Varying a minibinder against a halobacterial oxidase family protein

The surface this binder covers is a helix with small, hydrophobic and acidic side chains, together with a neighboring strand. It belongs to a pyridoxamine 5'-phosphate oxidase family protein from Halobacteria. Every structure and binding outcome here is a computed prediction, with no measured affinity behind it.

Target sequence: MRLEVVPSATAGDNPRPYFLSSPILRIGMSQDIGVELEADEIESFLQEQGLGVLGIAKEGEAYTIPIAFAYDGDSHRCFFRFVIGEESMKQSLVSETELASLTVYEWATPNQWKSVVIRGRIRQVPDADLAEAATLFSVVGEEATLEVFNEPLSEYETVWYELDISEITGRGQFVGSRESVV

Starting binder, 91 residues: HELDVEKVLKKVFKFAEENGLNPILAVEKKKPKKAKVEAKVIKKRGKYVLQLKAKSDEGEVQYVVFVKSKELIEELVNVLKKEGVKVEEEN

In silico complex, binder last:
Amino acid sequence: MRLEVVPSATAGDNPRPYFLSSPILRIGMSQDIGVELEADEIESFLQEQGLGVLGIAKEGEAYTIPIAFAYDGDSHRCFFRFVIGEESMKQSLVSETELASLTVYEWATPNQWKSVVIRGRIRQVPDADLAEAATLFSVVGEEATLEVFNEPLSEYETVWYELDISEITGRGQFVGSRESVV
Amino acid sequence: HELDVEKVLKKVFKFAEENGLNPILAVEKKKPKKAKVEAKVIKKRGKYVLQLKAKSDEGEVQYVVFVKSKELIEELVNVLKKEGVKVEEEN
Repeated sequence: MRLEVVPSATAGDNPRPYFLSSPILRIGMSQDIGVELEADEIESFLQEQGLGVLGIAKEGEAYTIPIAFAYDGDSHRCFFRFVIGEESMKQSLVSETELASLTVYEWATPNQWKSVVIRGRIRQVPDADLAEAATLFSVVGEEATLEVFNEPLSEYETVWYELDISEITGRGQFVGSRESVV
Repeated sequence: HELDVEKVLKKVFKFAEENGLNPILAVEKKKPKKAKVEAKVIKKRGKYVLQLKAKSDEGEVQYVVFVKSKELIEELVNVLKKEGVKVEEEN
């Protein structure tokens, strides 16, 4: 009797299956906004990812750095390897940053994506934790590097940094994968 | 007993180069010439990591080496044992 399917949808306006019984309408109504990810979805996503964008600030200016990272849920930290040359600005920028952010995202289509933002304090890894940080990074990190080195790595200093996580927020948009599909 | 650190590291780096491994420097406080050298094999998330630690009163250096196969980690362990390095396994 109620013909949820009766009103034809326009481009991106397909009838909802629940409302007008069209599965395509659900995809079209997968909206420009995402839904909040659950804690276990965030955890799984971060354990699978090893590349992100670190946001830091100096004197009111924001800087963003593509960087490899290793997420450690047990200690609520992310680890980074900084390879420091004589002219590197990274350590200077990080040492002046009180709060940092790490954005991790995966983009498949406009209607299927995940984005996690991590915020916290960034500091050098304590000496006692260096071996653990390097170990986890070696397992998670892709051997491909985001930086170009003109000299053997033995010519560069390595400094390990951690992001001590105070807040994690995650969003995602799913095509027919969650409450948007019946 | 102490070992020649540079000699041990050269063996490890040669093994790594031959097998497409990438040793990661985890700690360097000051590279000692002679030190007690120990290694530990860690299995993490179904993968193998060798931790190599050389420490003396003079300084400390540590490397980690990610190794995908059990056979290859066993070969690396044998290289280290031939150099006199004590190797422990953690499971």

The binder presents a four-stranded sheet. On its first strand, Leu25 and Ala26 form backbone hydrogen bonds to target Trp160, while side chains across the sheet meet the target helix from Asp127 to Val139. Each variant is made from, and compared with, the best design so far, and only improvements carry forward.

What does R45M do on the second strand? It makes no clear difference in silico. Methionine rests against target Val139 as arginine does, suggesting that this contact needs no charge.

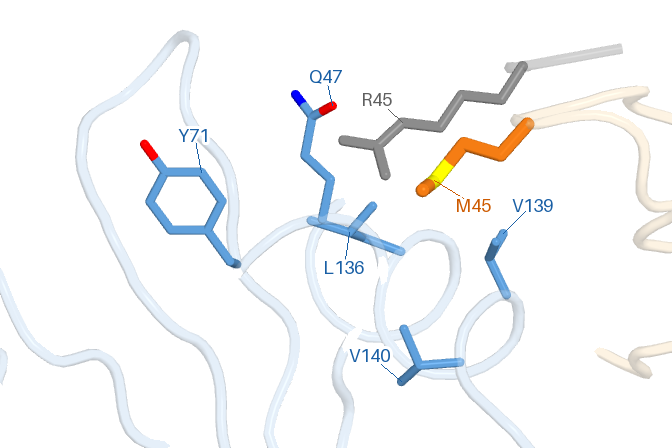
R45M is shown with the old side chain in gray, the new one in orange, and target Gln47, Tyr71, Leu136, Val139 and Val140 in blue. In every panel, a dashed line is a polar contact in that particular model; some don't hold up in repeat predictions, and the text doesn't count them.

How does L25I+I42H fare? The pair is computed to be unfavorable. Beforehand, binder Leu25 bonds through its backbone to target Trp160, and Ile42 on the second strand grazes target Thr135. Afterward, the binder cannot be placed reliably, and neither change can be singled out.

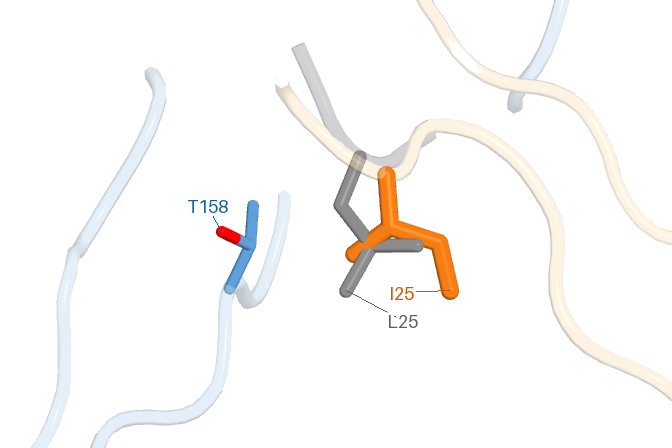
L25I is shown with target Thr158.

What about K47L on the third strand? It underperforms in silico. Binder Lys47 donates a hydrogen bond to the backbone of target Val139, which a leucine side chain cannot do. That loss may matter, though the variant's binding geometry is too uncertain to tell.

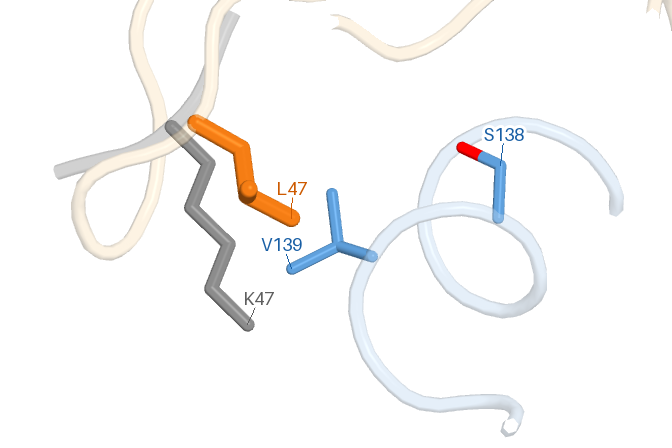
K47L is laid onto the earlier design's pose, with target Ser138 and Val139.

Does K29H on the first strand matter? The computed outcome is about the same. A salt bridge to target Asp127 dwindles to a light touch. Binder Leu25 also loses its bond to target Trp160, and Lys47 replaces Lys44 and Arg45 in lying against target Val139. The salt bridge appears dispensable here.

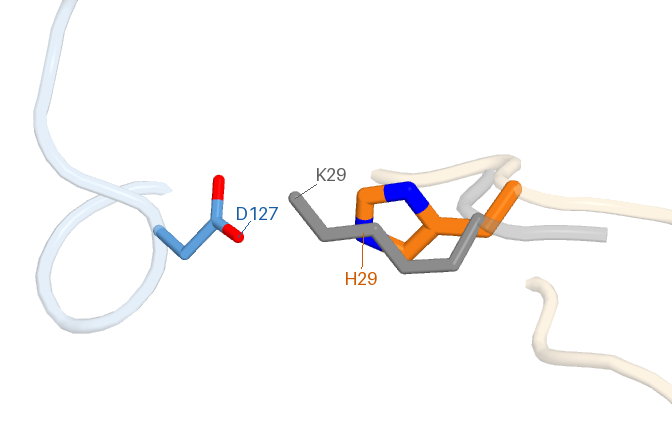
K29H is shown with target Asp127.

What happens with V49I on the third strand? It is computed to be unfavorable. Binder Val49 sits against target Thr135, whereas isoleucine yields no dependable bound arrangement. There may be too little room between sheet and helix for the extra carbon.

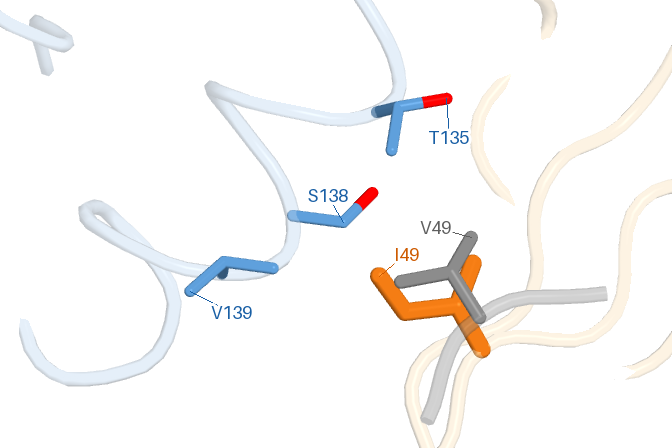
V49I is shown with target Thr135, Ser138 and Val139.

And I42V on the second strand? It outperforms in silico and is carried forward. Both residues only brush target Thr135, while binder Lys47 settles against target Val139 and Arg45 leaves it. These small shifts do not clearly explain the gain.

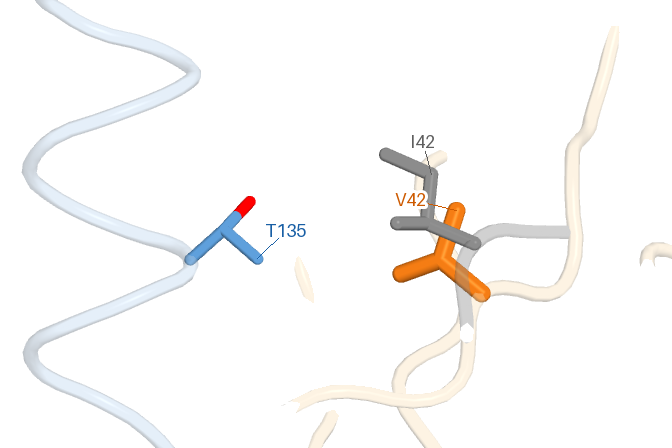
I42V is shown with target Thr135.

What comes of F66A on the fourth strand? It is computed to be strongly favorable and joins I42V in the best design so far. Phenylalanine contacts target Ser138, Val139 and Glu142. Alanine keeps Ser138 and Val139, and binder Arg45 returns to Val139. Removing the bulky ring plausibly lets the sheet seat more comfortably on the helix.

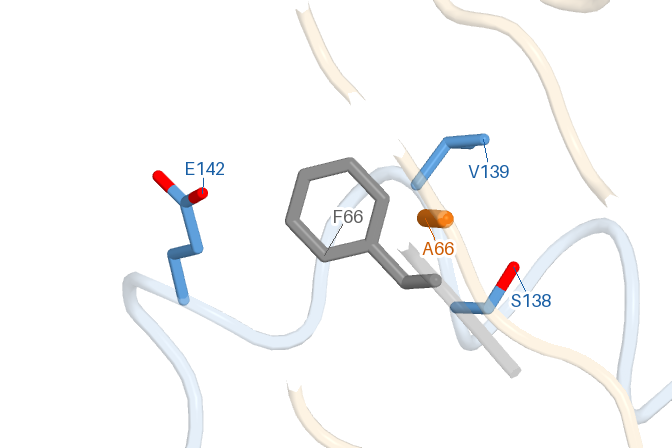
F66A is shown with target Ser138, Val139 and Glu142.

How does R45L do in this setting? It comes out roughly level in silico. Binder Arg45 now hydrogen-bonds to the backbones of target Gln47 and Tyr71 and leans on Gln47, Leu136 and Val139. Leucine retains only Val139. Perhaps those hydrogen bonds do little more than replace bonds to water.

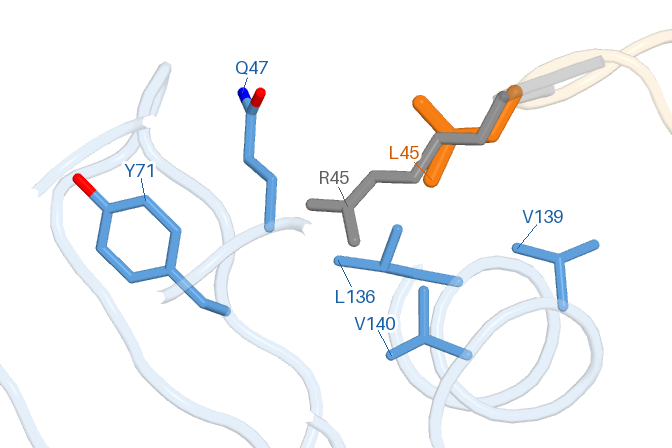
R45L is shown with target Gln47, Tyr71, Leu136, Val139 and Val140.

What is the effect of A26I+R45K? The combination underperforms in silico. Binder Ile26 presses on target Leu130 and Ala134, which alanine only skims, and makes a backbone bond to Trp160. Binder Lys45 bonds to target Gln47 but not Tyr71. Elsewhere, binder Lys44 loses its salt bridge to target Glu132, and Val64 and Ala66 lose target Thr135 and Val139, respectively. This variant alone cannot assign the blame.

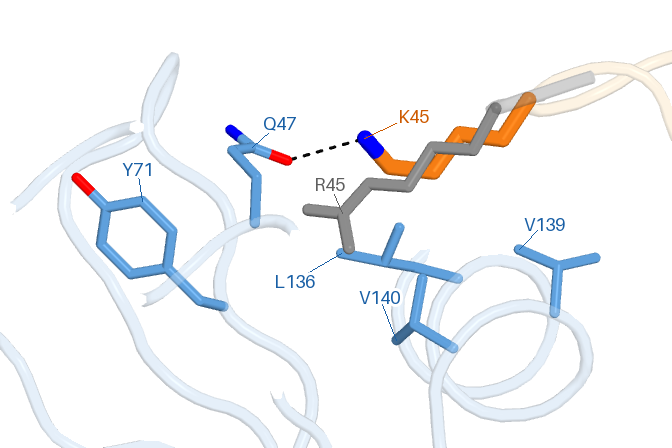
R45K is shown with target Gln47, Tyr71, Leu136, Val139 and Val140.

Does Q51L on the third strand shift anything? It is computed to be about neutral. A hydrogen bond to target Thr135 gives way to faint contact with Ala131 and Thr135, so that bond seems to add little.

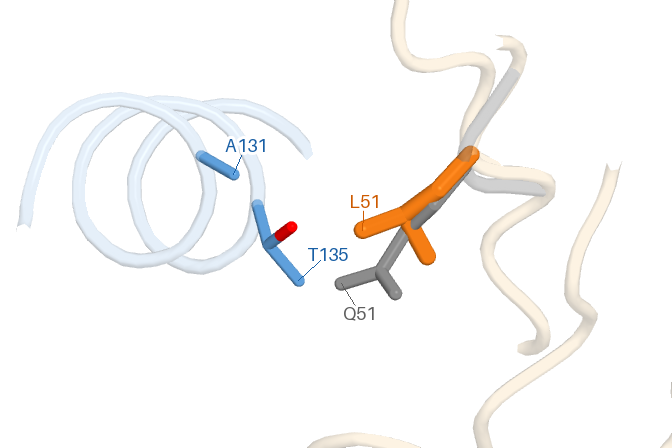
Q51L is shown with target Ala131 and Thr135.

How does K47L fare with I42V and F66A in place? Again it is computed to be unfavorable. Leucine still lies against target Val139 but loses the hydrogen bond to its backbone, and binder Ala66 loses contact with that valine. Backbone carbonyls at the end of a helix often lack partners, which may be why lysine suits this spot.

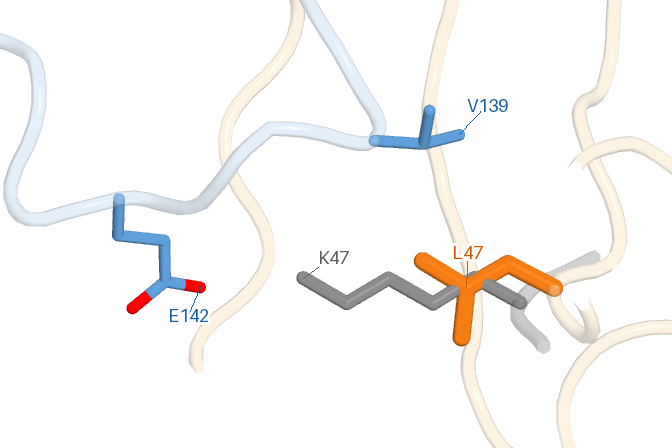
K47L is shown with target Val139 and Glu142.

What does A26I do alone? It underperforms in silico. Isoleucine makes firmer contact than alanine with target Leu130, Ala131 and Ala134, but binder Leu25 loses its backbone bond to target Trp160. Binder Val64 and Ala66 again part from target Thr135 and Val139. The larger side chain probably acts as a wedge, gaining local contact at the expense of the wider fit.

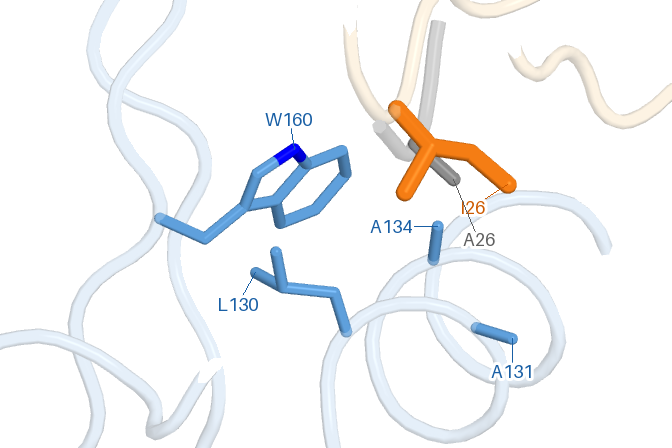
A26I is shown with target Leu130, Ala131, Ala134 and Trp160.

Where does F13Q+Q62V land? This variant is computed to be unfavorable. Position 13, in the binder's first helix, has no lasting target contact either way, and position 62 on the fourth strand gives up a slight touch on target Ala131. Binder Leu25 loses its bond to target Trp160, and Val64 its contact with target Thr135. An indirect effect through the fold is possible, but the changes cannot be separated.

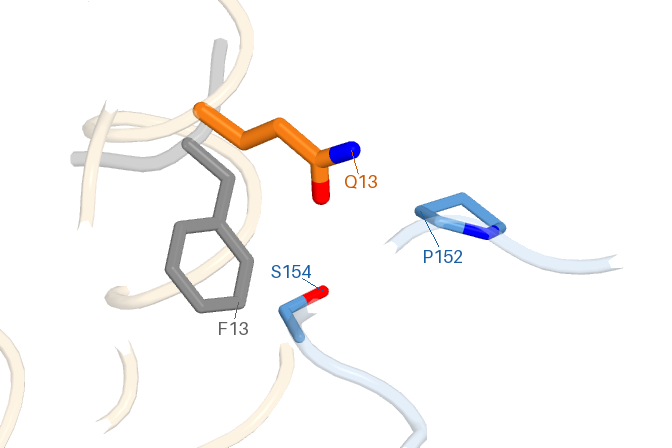
F13Q is shown with target Pro152 and Ser154.

What about V27K+K44R, on the first and second strands? The pair outperforms in silico, and both changes are kept. Binder Lys27 preserves valine's contact with target Leu130 and adds a salt bridge to Asp127. Binder Arg44 keeps the bridge to target Glu132 and the contact with Val139, but drops Leu136. The new charge pair may outweigh some lost packing here and elsewhere, although neither change is tested alone.

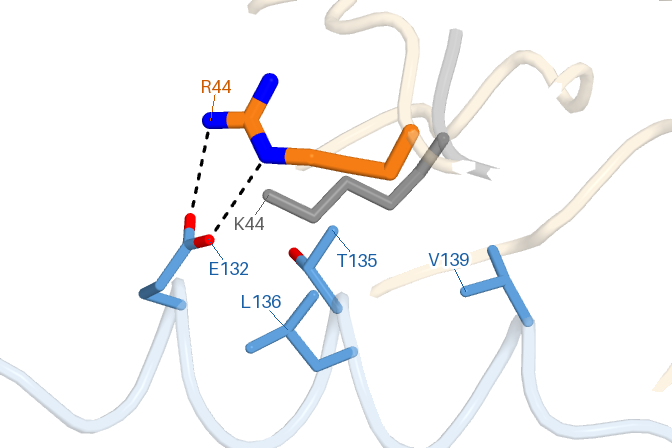
K44R is shown with target Glu132, Thr135, Leu136 and Val139.

Does R45L behave differently beside binder Arg44? Once more, the computed outcome hardly moves. Leucine gives up the hydrogen bonds to the backbones of target Gln47 and Tyr71 while staying against Val139.

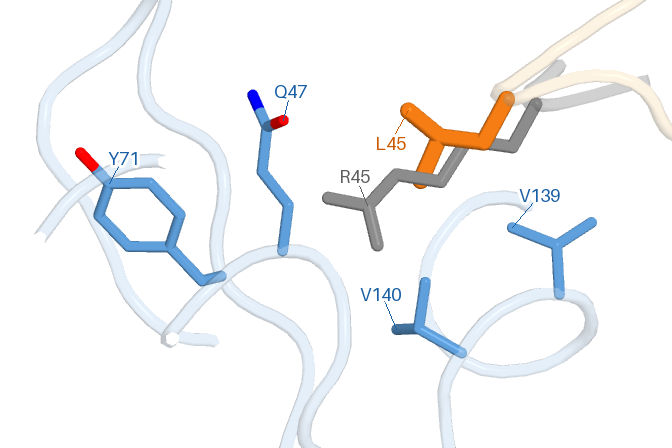
R45L is shown with target Gln47, Tyr71, Val139 and Val140.

And what of the small, polar side chain in R45S? It too is about neutral in silico, so arginine stays. Serine loses the same hydrogen bonds and still meets target Val139, suggesting that neither length nor charge is essential here.

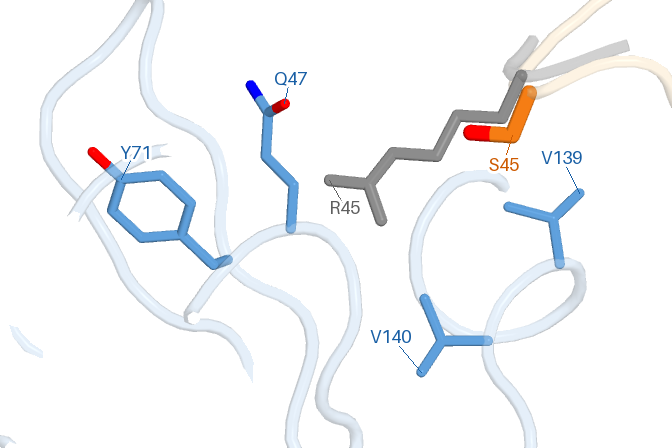
R45S is shown with target Gln47, Tyr71, Val139 and Val140.

The best design overall carries V27K+I42V+K44R+F66A. It far outperforms the start in silico, and its interface is predicted with confidence.

Final sequence: HELDVEKVLKKVFKFAEENGLNPILAKEKKKPKKAKVEAKVVKRRGKYVLQLKAKSDEGEVQYVVAVKSKELIEELVNVLKKEGVKVEEEN

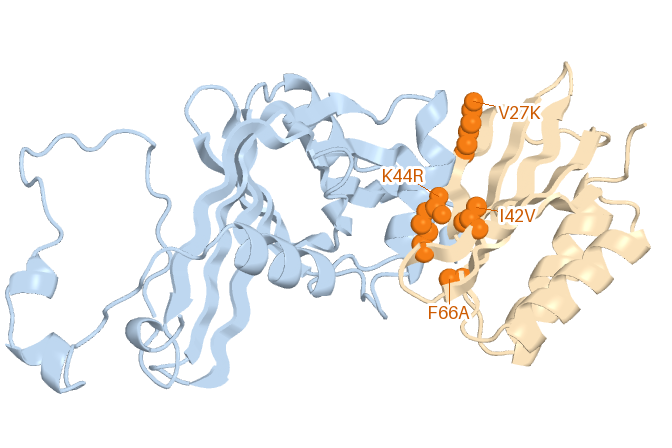
The whole final complex is shown with the target in pale blue, the binder in pale orange, and the side chains that differ from the start as orange spheres.

Against this target, the predictions favor a sheet lying close along the helix. Binder Leu25 and Ala26 supply backbone hydrogen bonds to target Trp160, and hydrophobic Ile24 nestles against target Phe137, Ser138 and Trp160. Compact side chains suit the binder face that meets the helix: alanine at 26 and 66, and valine at 42, 49 and 64, although positions 24 and 64 are never varied.

Around that center, the predictions favor long, positively charged side chains, with binder Lys27 and Arg44 pairing with target Asp127 and Glu132. Lysine is preferred to leucine at binder position 47, beside target Val139, even though its hydrogen bond is not seen in the final model. Binder position 45 tolerates methionine, leucine or serine, 29 accepts histidine, and 51 accepts leucine. What the predictions discourage is trading binder Lys47 for a hydrophobic side chain, or adding bulk at 26, 42, 49 or 66, even where the larger residue touches more of the target.